# Antibody Fv mutations against a DUF2188 domain-containing protein from Halieaceae

Target sequence: MEQEVYVIRNQQGAYWSKGKEWVDGRDPRQVARYRHRDEAVNTLVELSAKNVDLRGRIEAAPLGERGEPTLEPAPASAA

Starting Fv, numbered sequentially along each chain: VH: QVQLVQSGAEVKKPGSSVKVSCKASGDNTLANLISWVRQAPGQGLEWMGGIIPIIDLINYAPKFQDTVTITADKSTNTVYMEMRSLRSEDTAVYYCASSPVKRDDPKTREPWGQGTLVTVSS VL: QSALTQPASVSGSPGQSITISCTGTSSNIGGSKYISWYQQHPGKAPKLMIFDVSKRPSGVSNRFSGSKSGNTASLTISGLQVEDEADYYCSSSPSSDGPGVFGGGTKLTVL

In silico complex, binder last:
Amino acid sequence: MEQEVYVIRNQQGAYWSKGKEWVDGRDPRQVARYRHRDEAVNTLVELSAKNVDLRGRIEAAPLGERGEPTLEPAPASAA
Amino acid sequence: QVQLVQSGAEVKKPGSSVKVSCKASGDNTLANLISWVRQAPGQGLEWMGGIIPIIDLINYAPKFQDTVTITADKSTNTVYMEMRSLRSEDTAVYYCASSPVKRDDPKTREPWGQGTLVTVSS
Amino acid sequence: QSALTQPASVSGSPGQSITISCTGTSSNIGGSKYISWYQQHPGKAPKLMIFDVSKRPSGVSNRFSGSKSGNTASLTISGLQVEDEADYYCSSSPSSDGPGVFGGGTKLTVL
């Protein structure tokens, strides 16, 4: 059973979403999640190749009771 | 094909520092993990740390976290390992190695540099 | 000294199969899928033989296979050949981007 997933954040704390945009993370269902760290790393490499200004990072997020990740929302100005 | 060429052998005094370079050639080299591994004479392999230059992701083994700095110069496809406060027990061959982040490709390779002998003696 | 324990040496005759063990803990072997094996001939850089427990890079002979059971990873070399005589290291990482640890190494002698 998975205890955590990986998510991708940019330099402003926003989260990479399933819709291929940066979101604030208030709705964790929008956020792209990765079961394996390598998947998240590979995705961040691909994103960085397309946007030289991106300073992204990978964070582990524990899963909540319903299996969604527990995320700290980004500041309103970040998304 | 990725190839890694390292800087030449160095002789250092205890307490000084050394900076070893690892120049990568080939496509997409900045997207790979570049690791540093050392091997003291007659001894085994010891992982020191690594960097994925395109995302500036750097990790160190705890033993080396206070004395080693790994950096990259993306314009020259070169990764550097600097070790400070050298001691005689730091005498070793230092290797860099490149591995792709996405390893589900059956053509996966992990080329290693030729090694750089660093001798620390008074 | 090493967090991963390998036998210091193993030996076999040409044509036989041999197995090199790499024993750790539930955290660095039992629960890890980032386990690799390296071959090193004298005076040469190491060469990756197995990654992710059991996957073989292209160009590596299918005589080399990897497996894991409990807290022990194993490298098996079938159809042993004289050129297989080398040092072999296992490694474990929590992820593909490090940090990694190496086993102490095993000298394989082909008699």
């Amino acid at each position: 059973m998975e205890q955590e997933v990986y998510v991708i954040r940019n330099q402003q704390g926003a989260y990479w979403s399933k819709g291929k945009e940066w979101v604030d993370g208030r709705d964790p269902r929008q956020v792209a999640r990765y079961r394996h760290r390598d998947e998240a790393v590979n995705t961040l490499v691909e994103l960085s190749a397309k946007n030289v200004d991106l300073r992204g990072r990978i964070e582990a997020a524990p899963l909540g009771e319903r299996g969604e990740p527990t995320l700290e929302p980004a500041p309103a100005s970040a998304a | 094909q990725v190839q890694l060429v390292q800087s030449g052998a160095e002789v250092k005094k205890p307490g000084s520092s050394v900076k070893v370079s690892c120049k990568a050639s080939g496509d997409n080299t900045l997207a790979n993990l570049i690791s540093w591994v050392r091997q003291a004479p007659g001894q085994g392999l010891e992982w020191m740390g690594g960097i994925i230059p395109i995302i500036d992701l750097i990790n160190y083994a705890p033993k080396f976290q206070d004395t080693v700095t790994i950096t990259a110069d993306k314009s020259t496809n070169t990764v550097y390992m600097e070790m400070r406060s050298l001691r005689s027990e730091d005498t070793a061959v230092y290797y860099c190695a490149s591995s792709p982040v996405k390893r589900d490709d059956p053509k996966t390779r992990e080329p290693w540099g030729q090694g750089t002998l660093v001798t620390v003696s008074s | 000294q090493s967090a991963l324990t390998q036998p210091a040496s193993v030996s076999g005759s040409p044509g036989q199969s041999i197995t090199i063990s790499c024993t750790g803990t539930s955290s660095n072997i039992g629960g890890s899928k980032y386990i690799s094996w390296y071959q090193q001939h004298p005076g040469k850089a190491p060469k990756l033989m197995i990654f992710d427990v059991s996957k073989r890079p292209s160009g590596v002979s299918n005589r080399f296979s990897g497996s894991k059971s409990g807290n022990t990873a194993s490298l098996t070399i079938s159809g042993l050949q004289v050129e297989d005589e080398a040092d072999y290291y296992c490694s474990s990482s929590p992820s593909s981007d490090g940090p990694g640890v190496f086993g102490g190494g095993t000298k394989l002698t082909v008699l």

All structures and binding outcomes here come from computation, and none has been measured.

## VH I to D at position 55

VH I55, in CDR-H2, rests against the target's helical residues L44 and V45. Against the starting design, the D variant is predicted to lose heavily on affinity. It yields no reliable pose, so its contacts are unknown. Burying a carboxylate against two nonpolar side chains is probably costly.

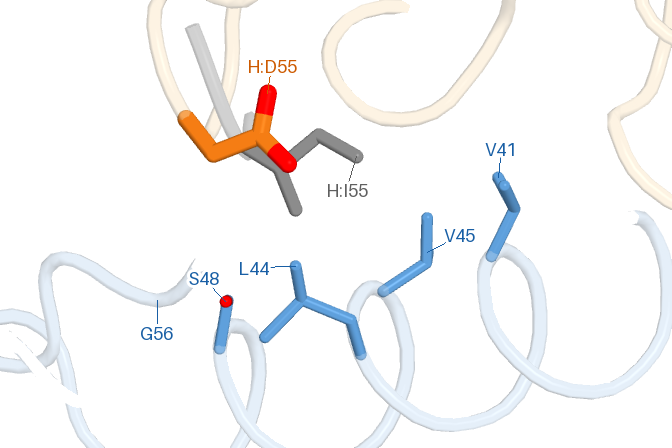
VH I to D at position 55, overlaid on the earlier pose near target V41, L44, V45, S48 and G56, with the old side chain gray, the new one orange and target residues blue. Here and below, any dashes link polar atoms that lie close in one sampled model; the text follows the consensus of the predictions, so the two can differ.

## VH I to F at position 52

VH I52, also in CDR-H2, only grazes target V41 and V45. Relative to the starting design, F makes the modelled interaction weaker. Again the binder cannot be placed with confidence. An aromatic ring may need more room than this site offers.

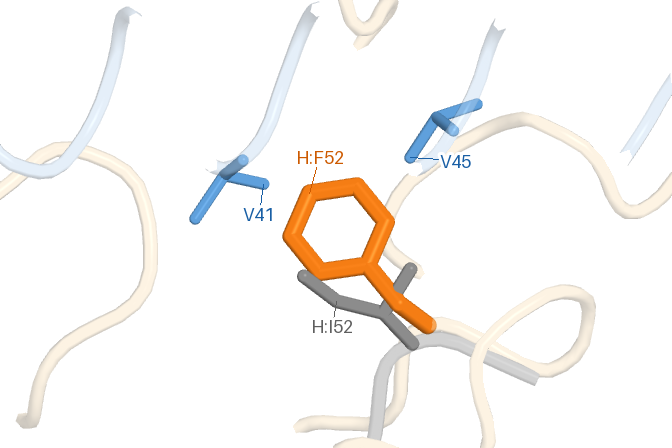
VH I to F at position 52, with target V41 and V45.

## VH I to T at position 55

This candidate replaces the isoleucine lying against target L44 and V45 with a smaller residue. The complex is predicted to be tighter than with the starting design, making this the best design so far.

VH T55 keeps both contacts. Elsewhere, VH L57 now meets target L44 and VL D97 meets target V41, while VH V101 loses target N42. Threonine is uncharged and β-branched like isoleucine, and its smaller size may let neighboring residues settle closer.

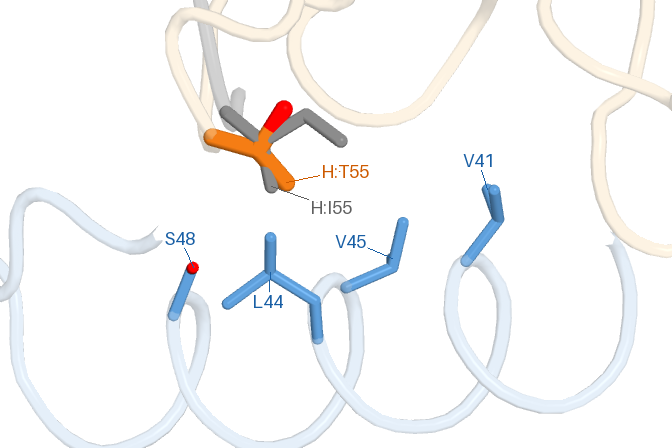
VH I to T at position 55, with target V41, L44, V45 and S48.

## VL S to Y at position 95

VL S95, in CDR-L3, lies against target R37. Judged against the best design so far, the Y variant's predicted hold is neither firmer nor looser, and S stays. The tyrosine also contacts R37, while VL D97 loses its contact with target V41. The ring seems to fit without adding any net benefit.

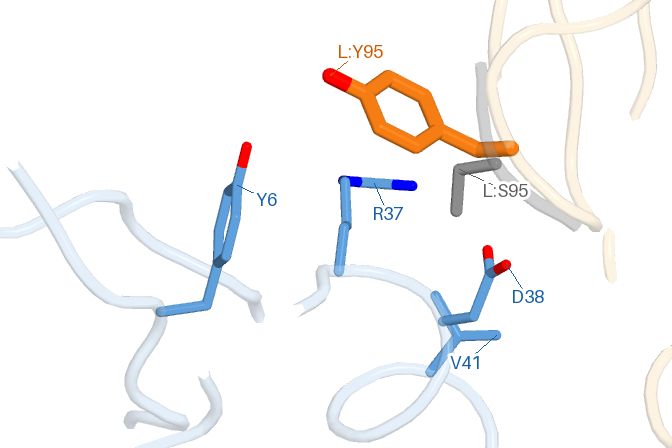
VL S to Y at position 95, with target Y6, R37, D38 and V41.

## VL D to N at position 97

VL D97, in CDR-L3, forms a salt bridge with target R37 and touches V41. Introducing N is expected to lower binding, so D stays. The amide only brushes target D38 and V41, and VL S95 loses R37 as well. Because N is almost the same size as D, the missing charge is the likely cause.

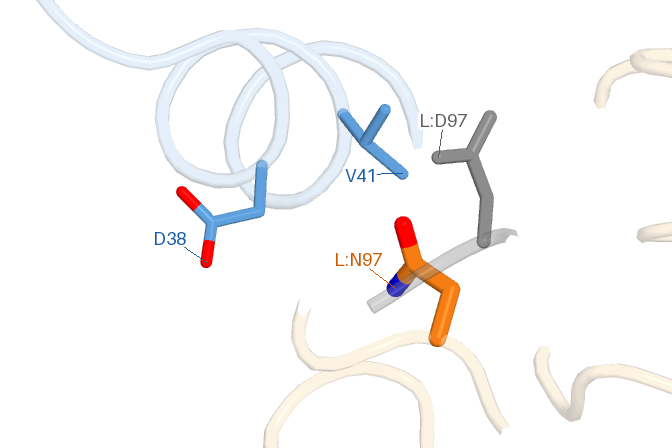
VL D to N at position 97, with the old binder overlaid on the new pose near target D38 and V41.

## VH T to V at position 108 and VL D to H at position 97

VH T108, in CDR-H3, has no lasting contact with the target, whereas VL D97 pairs with target R37 and touches V41. Next to the best design so far, this candidate is predicted to bind far worse, and both mutations are dropped.

VH V108 likewise makes no steady contact. VL H97 keeps target V41 and hydrogen-bonds to D38, but the salt bridge and the VL S95 contact with R37 are gone. That loss is a plausible cause, although this candidate cannot separate the two mutations.

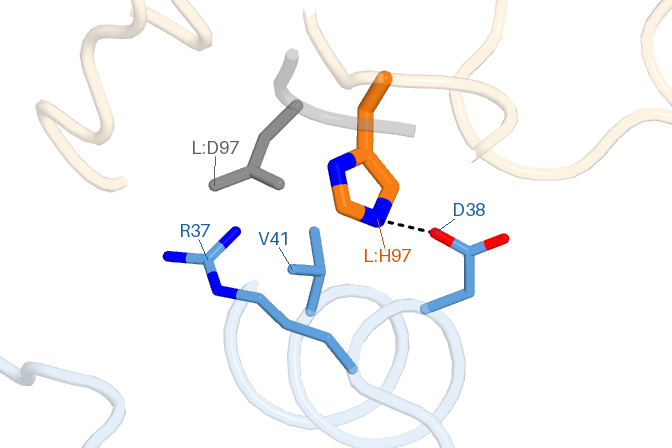
VL D to H at position 97, with target R37, D38 and V41.

## VH T to H at position 55

VH T55 sits against target L44 and V45. Against the best design so far, the H variant loses by a wide margin on predicted affinity, and T stays. No dependable pose emerges. Since I and T are accommodated while D and H fare badly, the site appears to favor an uncharged, β-branched side chain over a carboxylate or a polar ring.

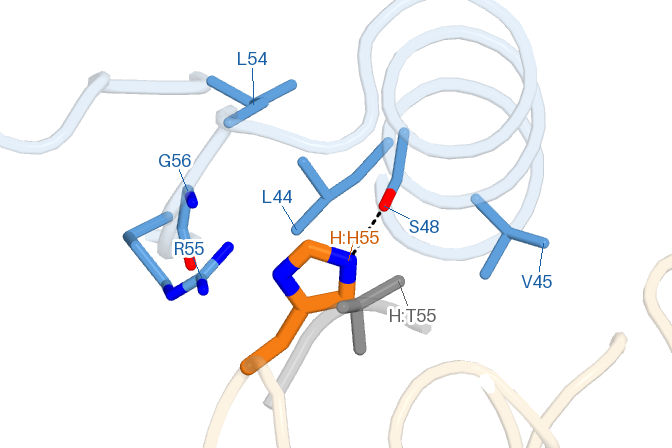
VH T to H at position 55, with target L44, V45, S48, L54, R55 and G56.

## VL D to R at position 97

This mutation reverses the charge of the residue that bridges to target R37 and touches V41. Relative to the best design so far, it weakens the computed interaction and is not kept. VL R97 finds no stable partner on the target, and VL S95 again loses R37. An arginine can neither replace the aspartate's ion pair nor, presumably, sit comfortably beside another positive charge.

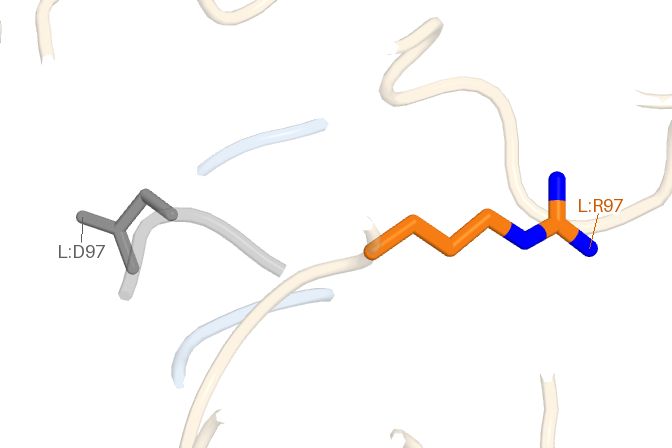
VL D to R at position 97, with the old binder overlaid on the new pose and no target residue near enough to draw.

## VH A to K at position 31 and VL Y to R at position 34

VH A31, in CDR-H1, has only a glancing contact with target V45. VL Y34, in CDR-L1, lies against target D38 and hydrogen-bonds to it. With both mutations the modelled complex is likely tighter, and this candidate replaces the best design so far.

VH K31 rests against target V45 and forms a salt bridge with E46, which suits lysine's hydrocarbon stem and charged tip. VL R34 bridges to target D38, while VL K33 loses its own bridge to that residue. Both new charges complement the helix, but this candidate alone cannot assign the gain to either.

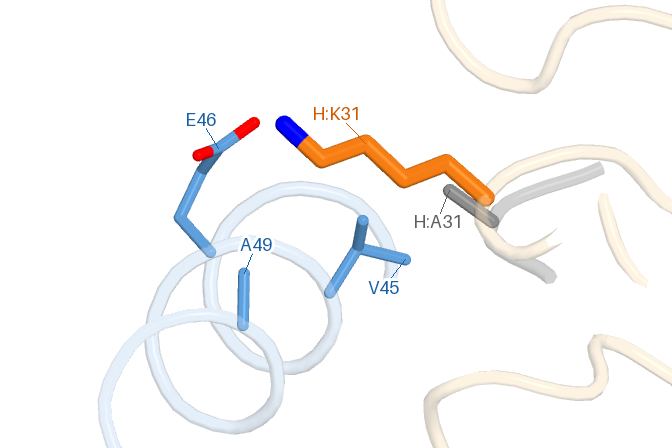
VH A to K at position 31, with target V45, E46 and A49.

## VL G to E at position 98

VL G98, in CDR-L3, makes no persistent contact with the target. Judged against the best design so far, the E variant's predicted hold is about the same, so G stays. The glutamate does form a salt bridge with target R37. That arginine already pairs with VL D97, so a second acidic partner may add little.

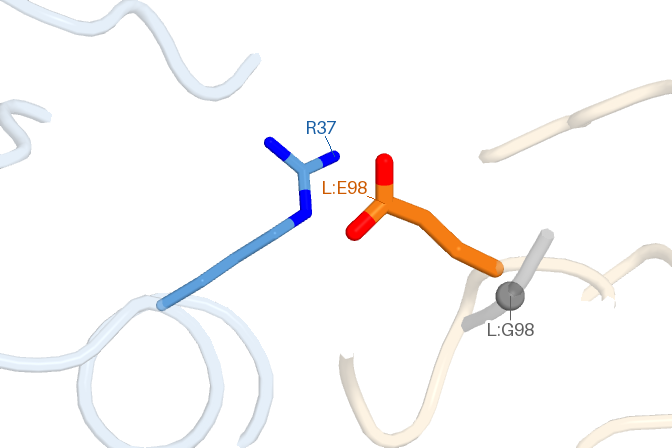
VL G to E at position 98, with target R37.

## VH I to T at position 54 and VL D to E at position 97

VH I54, in CDR-H2, covers target V45, S48 and A49, while VL D97 engages target R37 and V41. Introducing both mutations is expected to lower binding sharply, and neither is carried forward.

VH T54 only skims target V45 and S48 and no longer reaches A49. VL E97 keeps the bridge to target R37 but loses V41, and VL S95 loses R37. Reduced nonpolar packing, a loop shifted by the longer acid, or both could be responsible.

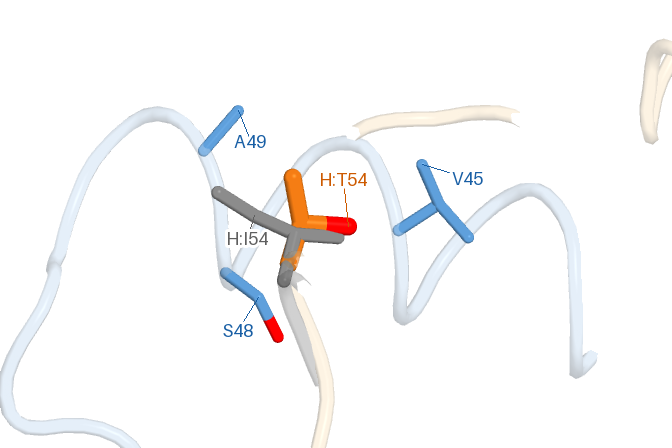
VH I to T at position 54, with target V45, S48 and A49.

## VL S to G at position 95 and VL S to T at position 96

VL S95 contacts target R37, and its neighbor S96 hydrogen-bonds to target D38 through both backbone and side chain. Next to the best design so far, this candidate is predicted to bind worse, so both serines stay.

VL G95 loses target R37 and only grazes D38. VL T96 keeps the backbone hydrogen bond, but its side chain now merely leans against D38. Either lost interaction could matter, and glycine may also loosen the loop.

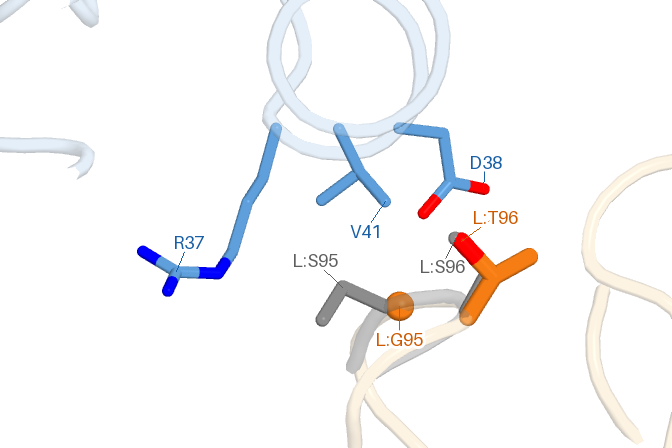
VL S to G at position 95 and S to T at position 96, with target R37, D38 and V41.

## VL R to I at position 34

VL R34 forms a salt bridge with target D38. Against the best design so far, the I variant ties on predicted affinity, and R stays.

The isoleucine hardly reaches D38, but VL K33 recovers its bridge to that residue and may compensate. Arginine therefore seems dispensable here, which suggests that VH K31 supplied much of the earlier joint gain, although it is untested on its own.

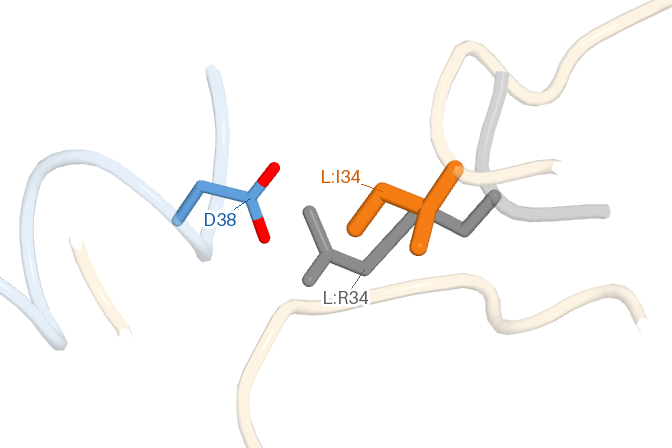
VL R to I at position 34, with target D38.

## VH T to V at position 108 and VL G to E at position 98

Neither VH T108 nor VL G98 touches the target consistently. Relative to the best design so far, the pair makes the modelled interaction neither stronger nor weaker and is not adopted.

VL E98 again bridges to target R37, and VH V108 has no steady contact. The outcome matches E98 alone, so V108 looks neutral. This points to VL H97 as the main liability in the earlier candidate carrying V108.

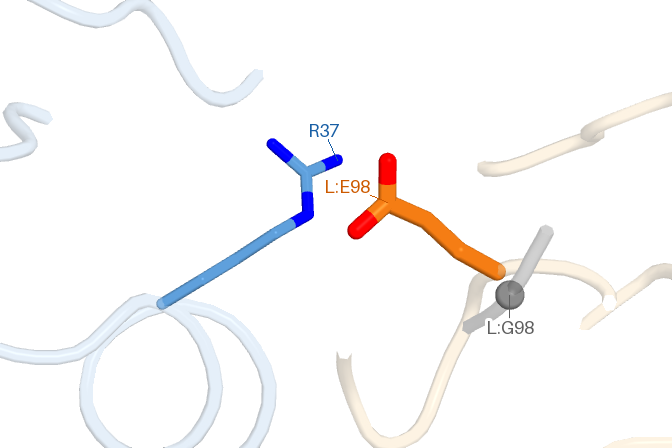
VL G to E at position 98, with target R37.

## VH I to N at position 54

VH I54 lies across target V45, S48 and A49. With N, the predicted complex is far looser than with the best design so far, and I stays. Asparagine makes only faint contact with all three residues. Together with the T variant, this suggests that the patch needs a substantial nonpolar side chain.

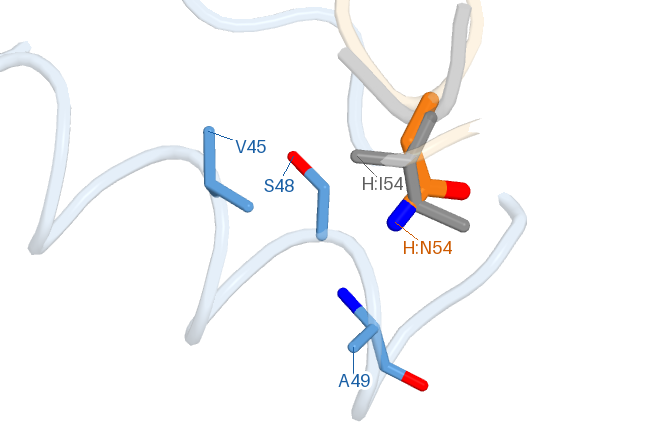
VH I to N at position 54, with target V45, S48 and A49.

## The best design and what the target favors

The best design carries VH I to T at position 55, VH A to K at position 31 and VL Y to R at position 34. It is predicted to bind far better than the starting design, with moderate confidence in the modelled interface.

Final sequence: VH: QVQLVQSGAEVKKPGSSVKVSCKASGDNTLKNLISWVRQAPGQGLEWMGGIIPITDLINYAPKFQDTVTITADKSTNTVYMEMRSLRSEDTAVYYCASSPVKRDDPKTREPWGQGTLVTVSS VL: QSALTQPASVSGSPGQSITISCTGTSSNIGGSKRISWYQQHPGKAPKLMIFDVSKRPSGVSNRFSGSKSGNTASLTISGLQVEDEADYYCSSSPSSDGPGVFGGGTKLTVL

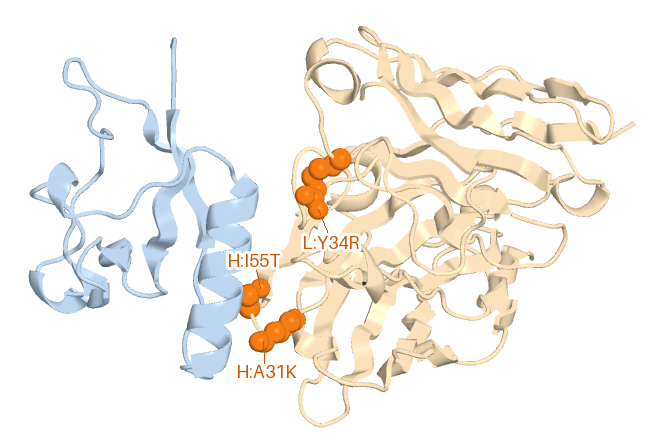
The whole final complex, with the target pale blue, the binder pale orange and side chains that differ from the start as orange spheres.

The predictions favor a binder that covers the nonpolar face of the target's helix and matches the charges around it. VH I54 and T55 lie over target L44, V45, S48 and A49, supported by VH L57 on V41 and L44, VH V101 on V41, and VH K102 on N42. Position 54 favors a hydrophobic side chain, and position 55 a compact, uncharged, β-branched one.

Among the charged sites, the predictions favor aspartate at VL 97 for target R37 and, less directly, lysine at VH 31 for target V45 and E46. Target D38 takes hydrogen bonds from VL S96 and a salt bridge from either VL R34 or K33. A second acid for R37, at VL 98, brings no predicted gain.

The changes to avoid, on these predictions, are polar residues at VH 54, a carboxylate or ring at VH 55, aromatic bulk at VH 52, removing or reversing the charge at VL 97, and replacing the VL 95 and 96 serines together with G and T.